The starting design is a 90-residue minibinder that lays its fourth helix across the monothiol bacilliredoxin BrxC of Bacillus subtilis. All structures and binding effects described here are computed, not measured.

Target sequence: MAKQLIQSEEEFKRIAEQEGVFVFLKHSTTCPISQAAFHEFDAFANQHEDVPAYYLQVQEARPLSNFIAETYGVKHESPQIFIIQNGEVKWHTSHSQITEAAIEQHLS

Starting binder sequence: NRELMKRLKDLKKKFRKAIEAGDDKAIDKYQKEVVKMLREAGQEKNANMLEQKMNKLKKEGDKDDMIDMMDNYLTVLAEKLGLDASKLFQ

Predicted structure:
Amino acid sequence: MAKQLIQSEEEFKRIAEQEGVFVFLKHSTTCPISQAAFHEFDAFANQHEDVPAYYLQVQEARPLSNFIAETYGVKHESPQIFIIQNGEVKWHTSHSQITEAAIEQHLS
Amino acid sequence: NRELMKRLKDLKKKFRKAIEAGDDKAIDKYQKEVVKMLREAGQEKNANMLEQKMNKLKKEGDKDDMIDMMDNYLTVLAEKLGLDASKLFQ
């Protein structure tokens, strides 16, 4: 399981203001590709407890999902993961490319 | 199979355009093509799930979820055909 579910723009704005690095996953609970990505993300979060890890459920938080695409100028995908460092997108990918190894590779 | 990947990329693009235009006939056409391709690839359960889930989303008018759903099943299809699914999202 990802460590923290985020449901609102207000929660995300607070998180986005923090210094350092965090990871953020857009998850769709009904799709097999997204379930696989969620398992990879959860494995990452459990192995890297020092990296804040957040997720949203797209169908439950579509306004937040849209806000993120607007804020960073990154086309919406689901599943989609971001590494945000000091308020900017360091890396993002989607679908089957979301793996624990890929997230780890791009943290540095 | 460059031809198969090109067809999947084309379907992805056309389906999104059909949704954005509100073209119900085109939406139905491209959904049926992907469902057929899934069945031809031996993916009967995935084909039935796409058909069922997409029909529900059509009734609800949820354009964004329809696009997300199709992208997921095109990814499944690419993987089952032995293609590099990451190329769908360049």

Residues belong to the binder unless marked as the target's. Early in helix 4, D65 and D68 form salt bridges with target R62. Midway, M69, N72, Y73, T75 and V76 cover target C31, P32 and I33. Like charges also meet: D71 lies near target E77, and K12 and R16 of helix 1 near target K75.

The first variant combines R16W, K53L and D65Y, and its computed binding is weaker. No reliable placement on the target emerges. The edits remove a like charge, but also the helix 3 lysine that hydrogen-bonds to the backbone of target T30 and an acid paired with target R62. Either loss could contribute.

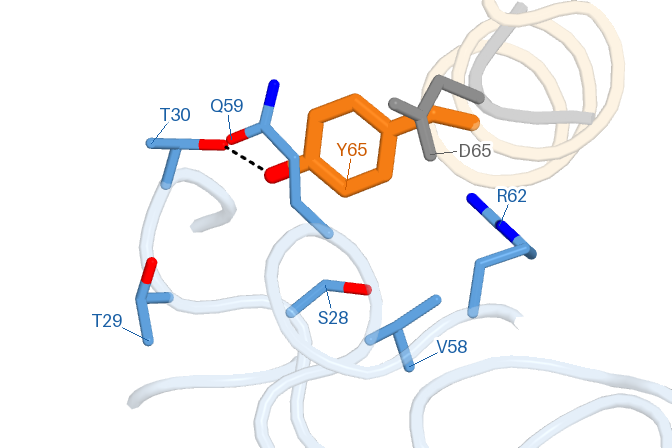
D65Y near target T30, Q59 and R62, with the old side chain gray, the new one orange and target residues blue. These views use one predicted model apiece and draw its polar contacts as dashes; the description keeps to bonds found in a majority of the models.

Introducing D71Q is predicted to lower binding. Glutamine removes the negative charge beside target E77, which might seem helpful, yet the binder's position becomes uncertain. The contacts do not explain why.

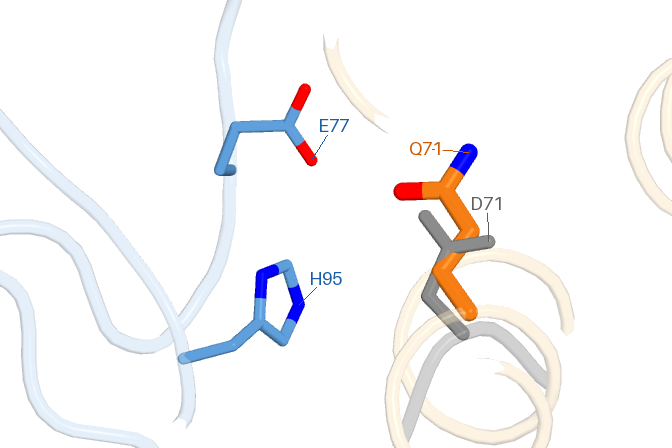
D71Q beside target E77 and H95.

Modelled binding, given D65E, rises slightly. Glutamate keeps the hydrogen bond and packing with target Q59 and the salt bridge with target R62, and its extra methylene may let it reach them more comfortably. This variant becomes the running best.

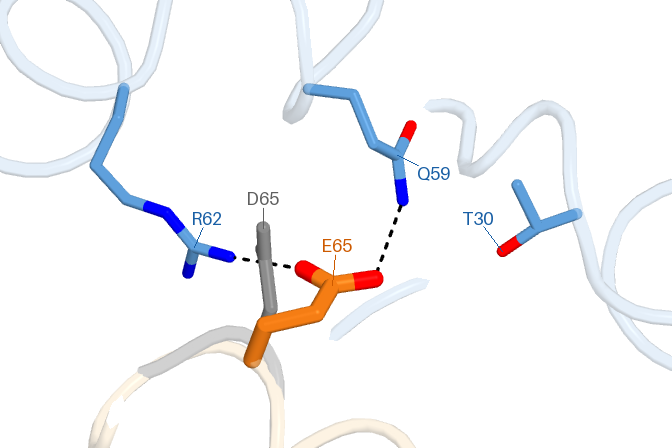
D65E with target T30, Q59 and R62.

Against BrxC, V76M makes for a worse predicted binder. Valine rests against target I33, whereas methionine only grazes it, suggesting that a compact side chain fits better here. N72 gains a hydrogen bond to target H95, but K53 loses its bond to target T30.

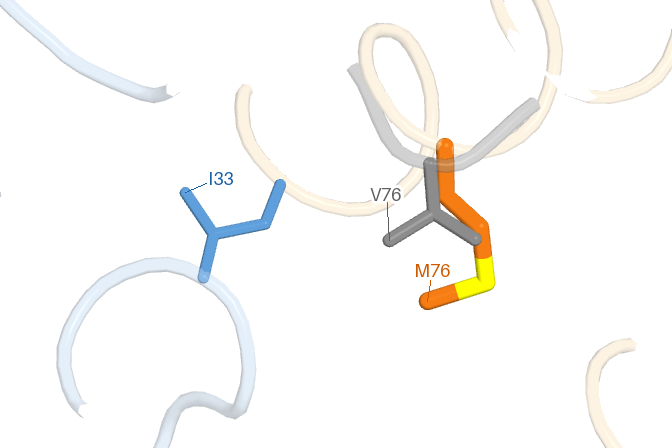
V76M next to target I33.

For D68E with N72A, the computed result is tighter binding. E68 retains the salt bridge to target R62 and a hydrogen bond to target H76, and adds packing against target S78. A72 gives up asparagine's contact with target C31 and its hydrogen bond to the backbone of target S78, but stays on target I33. M49 and K53 now meet target P32, and Y73 reaches target I33, although T75 leaves that residue and E65 loses its salt bridge. The small alanine may let the nonpolar surfaces close up, but neither edit is tested alone. Both are carried forward.

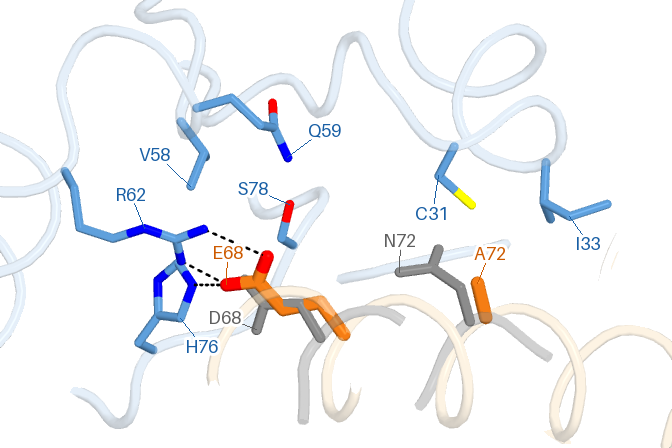
D68E and N72A among target C31, I33, R62, H76 and S78.

Introducing T75R is expected to lower binding sharply. Threonine only brushes target H95 and S96, and with arginine no dependable complex is found. The long, charged side chain may be hard to accommodate in this particular background.

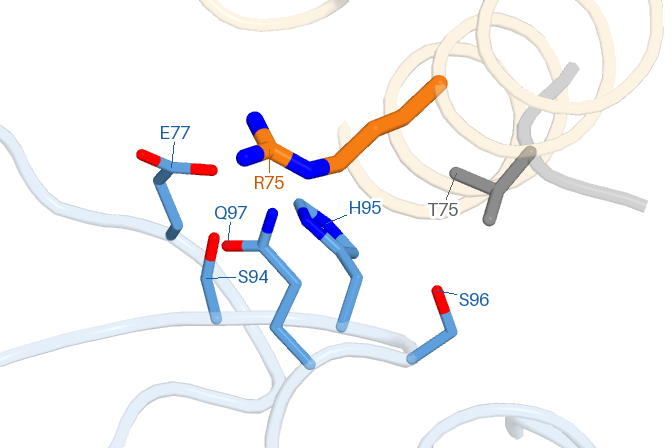
T75R near target E77, H95 and S96.

Predicted binding, given E65Q, M69T and D71N, drops steeply, and the binder has no well-defined position. In the running best, E65 hydrogen-bonds to target T30, M69 covers target C31, and D71 sits near target E77. Neutralizing the acids or shortening the nonpolar methionine could each be responsible.

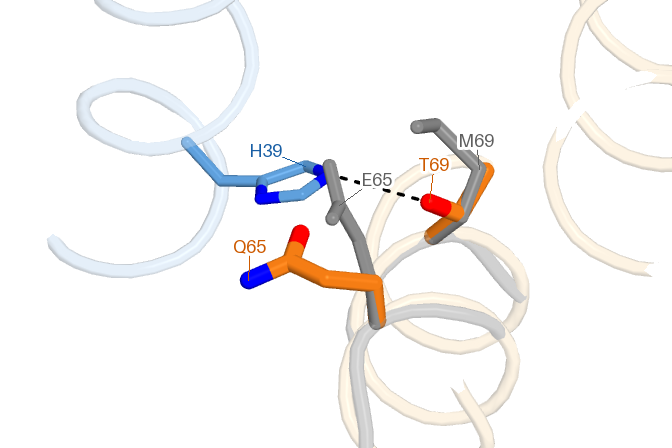
E65Q and M69T near target H39, with the old binder laid onto the new pose.

Together, D64Q and V76Y make for a worse modelled binder. Position 64 stays in marginal contact with target R62, and tyrosine packs against target I33 as valine does. Although N46 gains contact with target I33 and E65 regains its salt bridge, A72 leaves target I33 and K53 leaves target P32. The bulky ring may disturb its neighbors' fit.

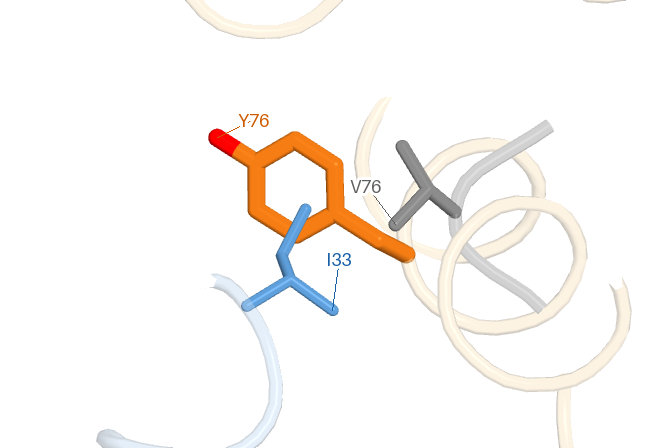
V76Y against target I33.

The calculation for D64E with D71Q gives weaker binding. E64 still only skims target R62, while Q71 lightly touches target E77 and H95. The like-charge pairings with target K75 and E77 disappear and D62 gains a salt bridge to target R62, though S86 loses its packing on target Q97. These mostly favorable-looking changes do not account for the result.

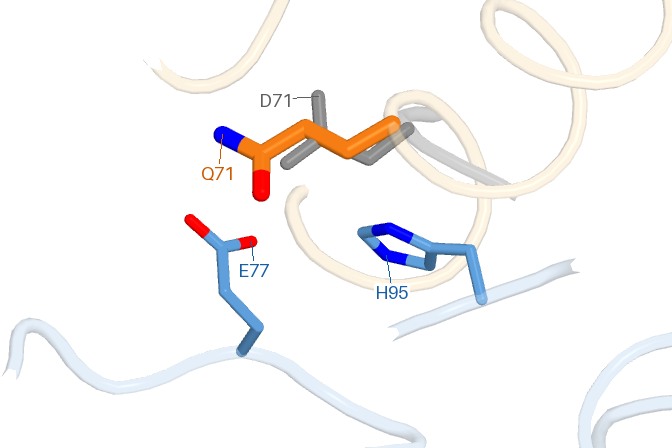
D71Q alongside target E77 and H95.

Introducing M69L and D71E is predicted to lower binding greatly. The shorter, branched leucine scarcely reaches target C31, and E71 keeps a negative charge near target E77. Despite some gains elsewhere, K53 comes off target P32, and A72 and Y73 come off target I33. Looser packing on this nonpolar patch is a plausible cause.

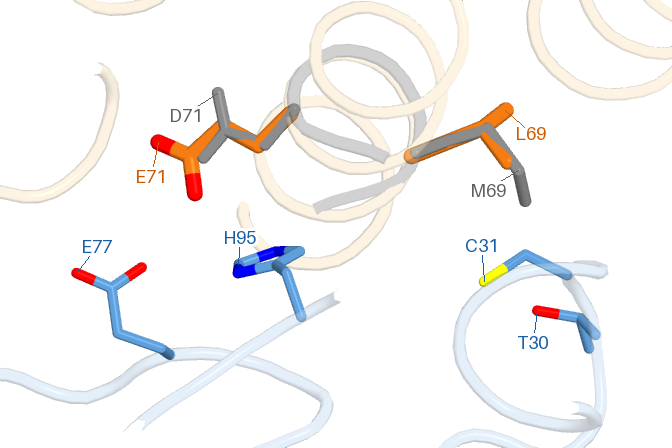
D71E and M69L with target T30, C31, E77 and H95.

Computed binding, given E68D, D71Q and T75R, rises. Aspartate at 68 keeps the contacts with target R62, H76 and S78, and Q71 removes the like charge beside target E77. R75 lies against target H95 and hydrogen-bonds to it, where threonine makes only glancing contact. E65 also recovers its salt bridge and bonds to target S28, and D62 bonds to target Q59. D71Q and T75R each fare worse alone in earlier backgrounds, so their effects appear to depend on their neighbors. All three edits enter the running best.

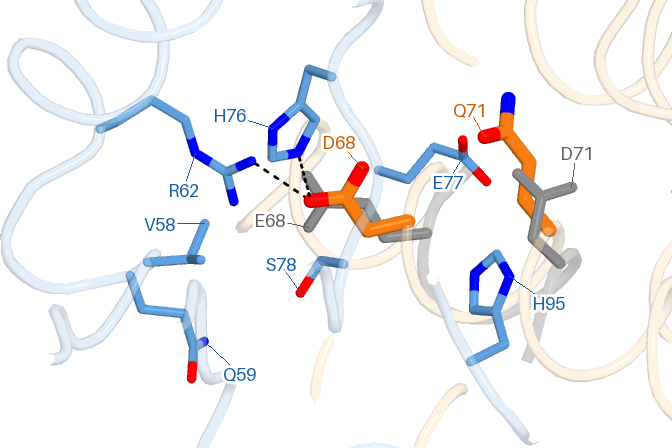
E68D and D71Q among target R62, H76, E77, S78 and H95.

Against the target, D64E with A72S makes for a far worse predicted binder, with no trustworthy arrangement of the two chains. Before the edits, D64 rests on target R62 and A72 on target I33. Serine's hydroxyl may lack a hydrogen-bond partner beside this nonpolar surface, whereas the original asparagine has one.

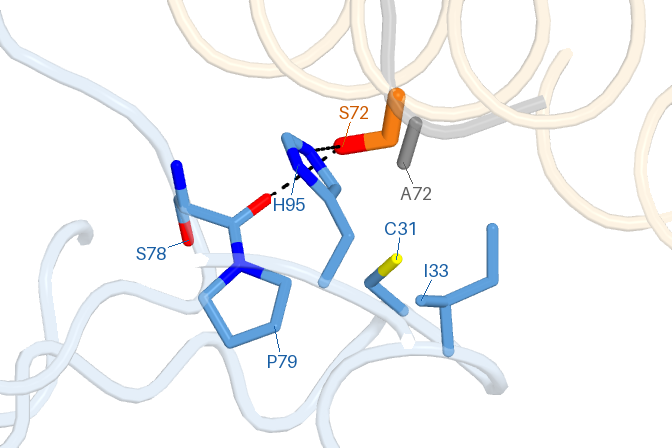
A72S near target C31, I33, S78 and P79.

For K17N with A72S, computed binding is much weaker, and the placement is again unresolved. K17, in helix 1, has no lasting contact with the target. Suspicion therefore falls on the shared serine edit, which replaces the alanine lying against target I33.

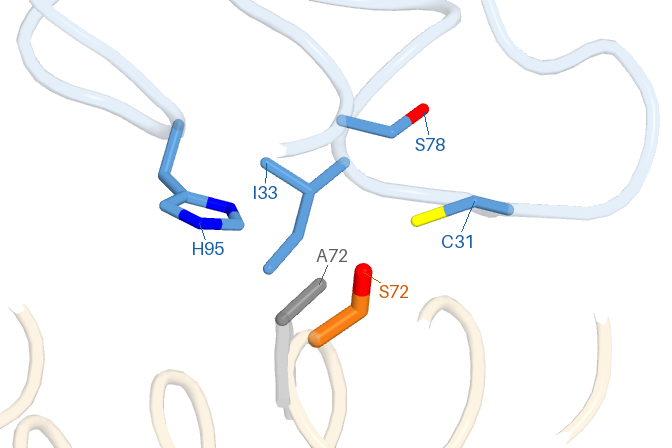
A72S with target C31, I33, S78 and H95.

Introducing E65Q and D68S is expected to lower binding severely, and no credible complex results. Both acids normally form salt bridges with target R62 while hydrogen-bonding to target S28, T30 or H76. Glutamine and serine are polar but uncharged, so the lost charge pairing probably matters.

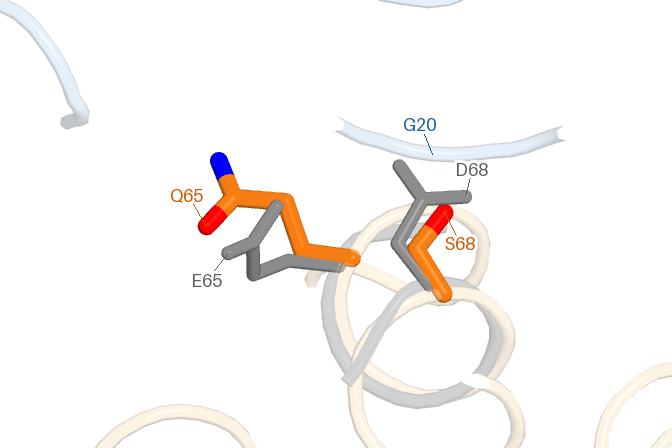
E65Q and D68S near target G20, with the old binder superimposed on the new pose.

Modelled binding, given R75A, stays about level. Alanine loses the hydrogen bond to target H95 but still packs against it, suggesting that neither this bond nor arginine's charge is essential. The running best keeps R75.

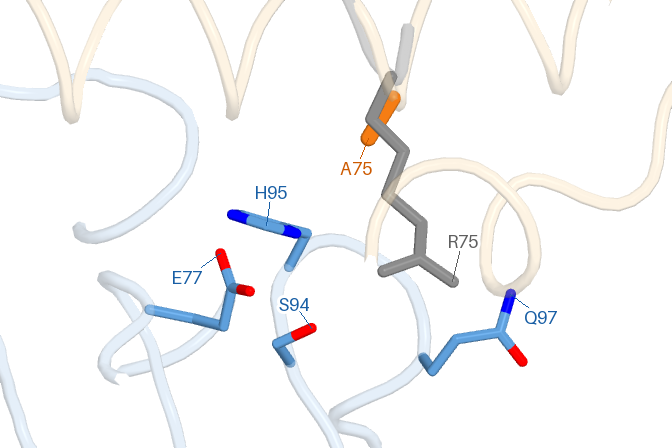
R75A beside target E77, S94, H95 and Q97.

Combining K12R, D64E and A72S makes for a far worse predicted binder, and one that sits differently. E64 forms a salt bridge with target R62 and hydrogen bonds to target S65 and H76. However, position 12 leaves target K75 and position 72 leaves target I33, neither finding a steady partner. The new polar contacts apparently cannot compensate for losing the earlier fit.

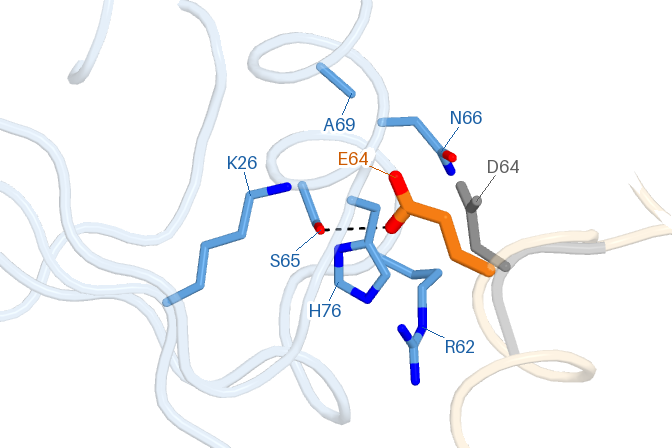
D64E among target R62, S65, N66 and H76, with the old binder laid onto the new pose.

For D64M with V76D, computed binding is essentially unaltered. Packing on target R62 and I33, respectively, fades to light contact, and R75 loses its hydrogen bond to target H95. Tolerance of aspartate at 76, set against the methionine and tyrosine variants, suggests that small size matters more there than nonpolar character. Neither edit is kept.

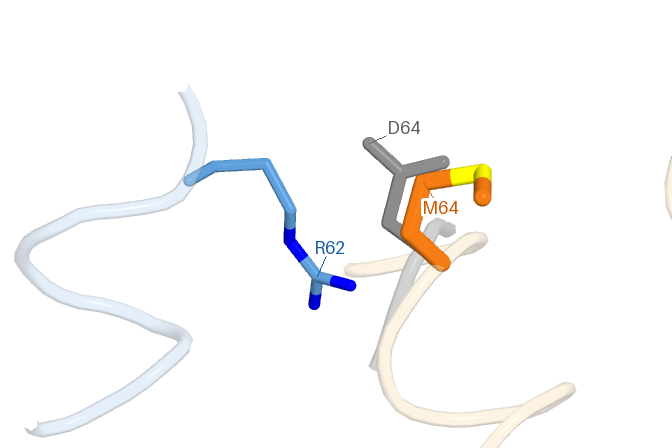
D64M next to target R62.

Introducing D64K, E65M and F89L is predicted to lower binding greatly, leaving the binder without a settled position. The edits put a positive charge beside target R62, remove the salt bridge and hydrogen bonds of E65, and replace the helix 5 ring that lies on target H95. Poorer charge matching is a likely contributor, though the effects cannot be separated.

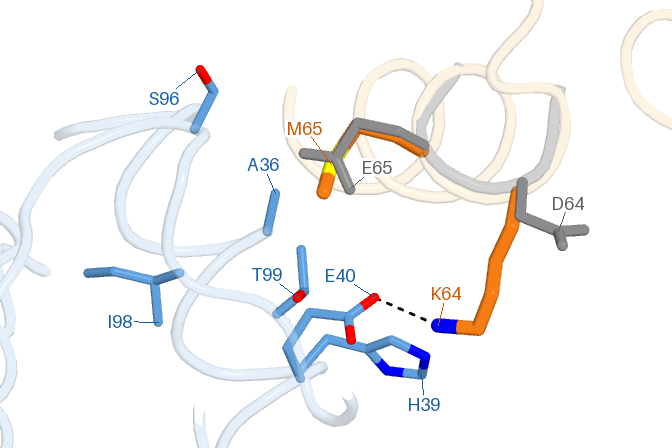
E65M and D64K near target H39, E40 and S96, with the old binder superimposed on the new pose.

Predicted binding, given D64E alone, stays roughly level. Glutamate adds a salt bridge and a backbone hydrogen bond to the existing packing on target R62, while Y73 loses contact with target P32. The edit is not kept, but its neutrality further implicates A72S in the variants containing both.

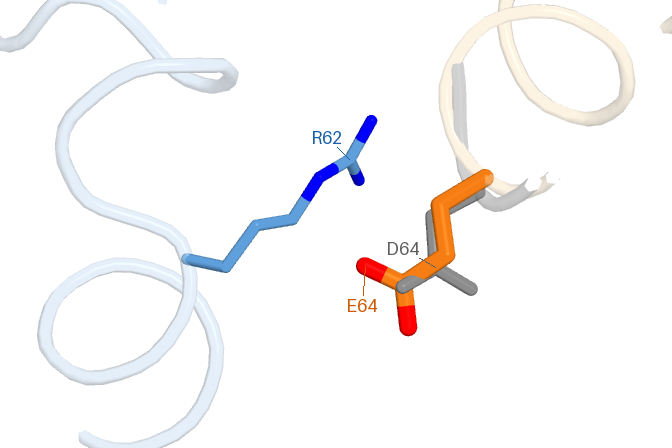
D64E beside target R62.

The best design overall is the one reached with E68D, D71Q and T75R. It differs from the start by D65E, D71Q, N72A and T75R, with position 68 back at aspartate. Its predicted binding is far better than the starting design's, and its interface is modelled with moderate confidence.

Final binder sequence: NRELMKRLKDLKKKFRKAIEAGDDKAIDKYQKEVVKMLREAGQEKNANMLEQKMNKLKKEGDKDEMIDMMQAYLRVLAEKLGLDASKLFQ

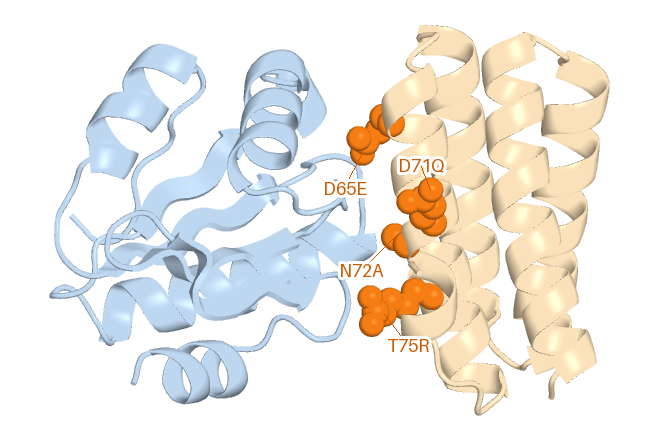
The final complex, with the target pale blue, the binder pale orange and side chains that differ from the start as orange spheres.

The predictions favor a helix that offers acids to target R62 and close packing to target C31, P32 and I33. Glutamate at 65 and an acid at 68 supply the salt bridges and surrounding hydrogen bonds, and every variant lacking either charge fares worse, though always alongside other edits. The nonpolar patch is best served by methionine at 69, alanine at 72 and a compact residue at 76, supported by M49, K53 and Y73. Near target H95, glutamine at 71 and arginine at 75 are favored when introduced together with D68, after which alanine serves about equally at 75. Position 64 appears permissive. The changes to avoid, by these predictions, are neutralizing the acids at 65 and 68, enlarging 76, placing serine at 72 and, less certainly, shortening M69.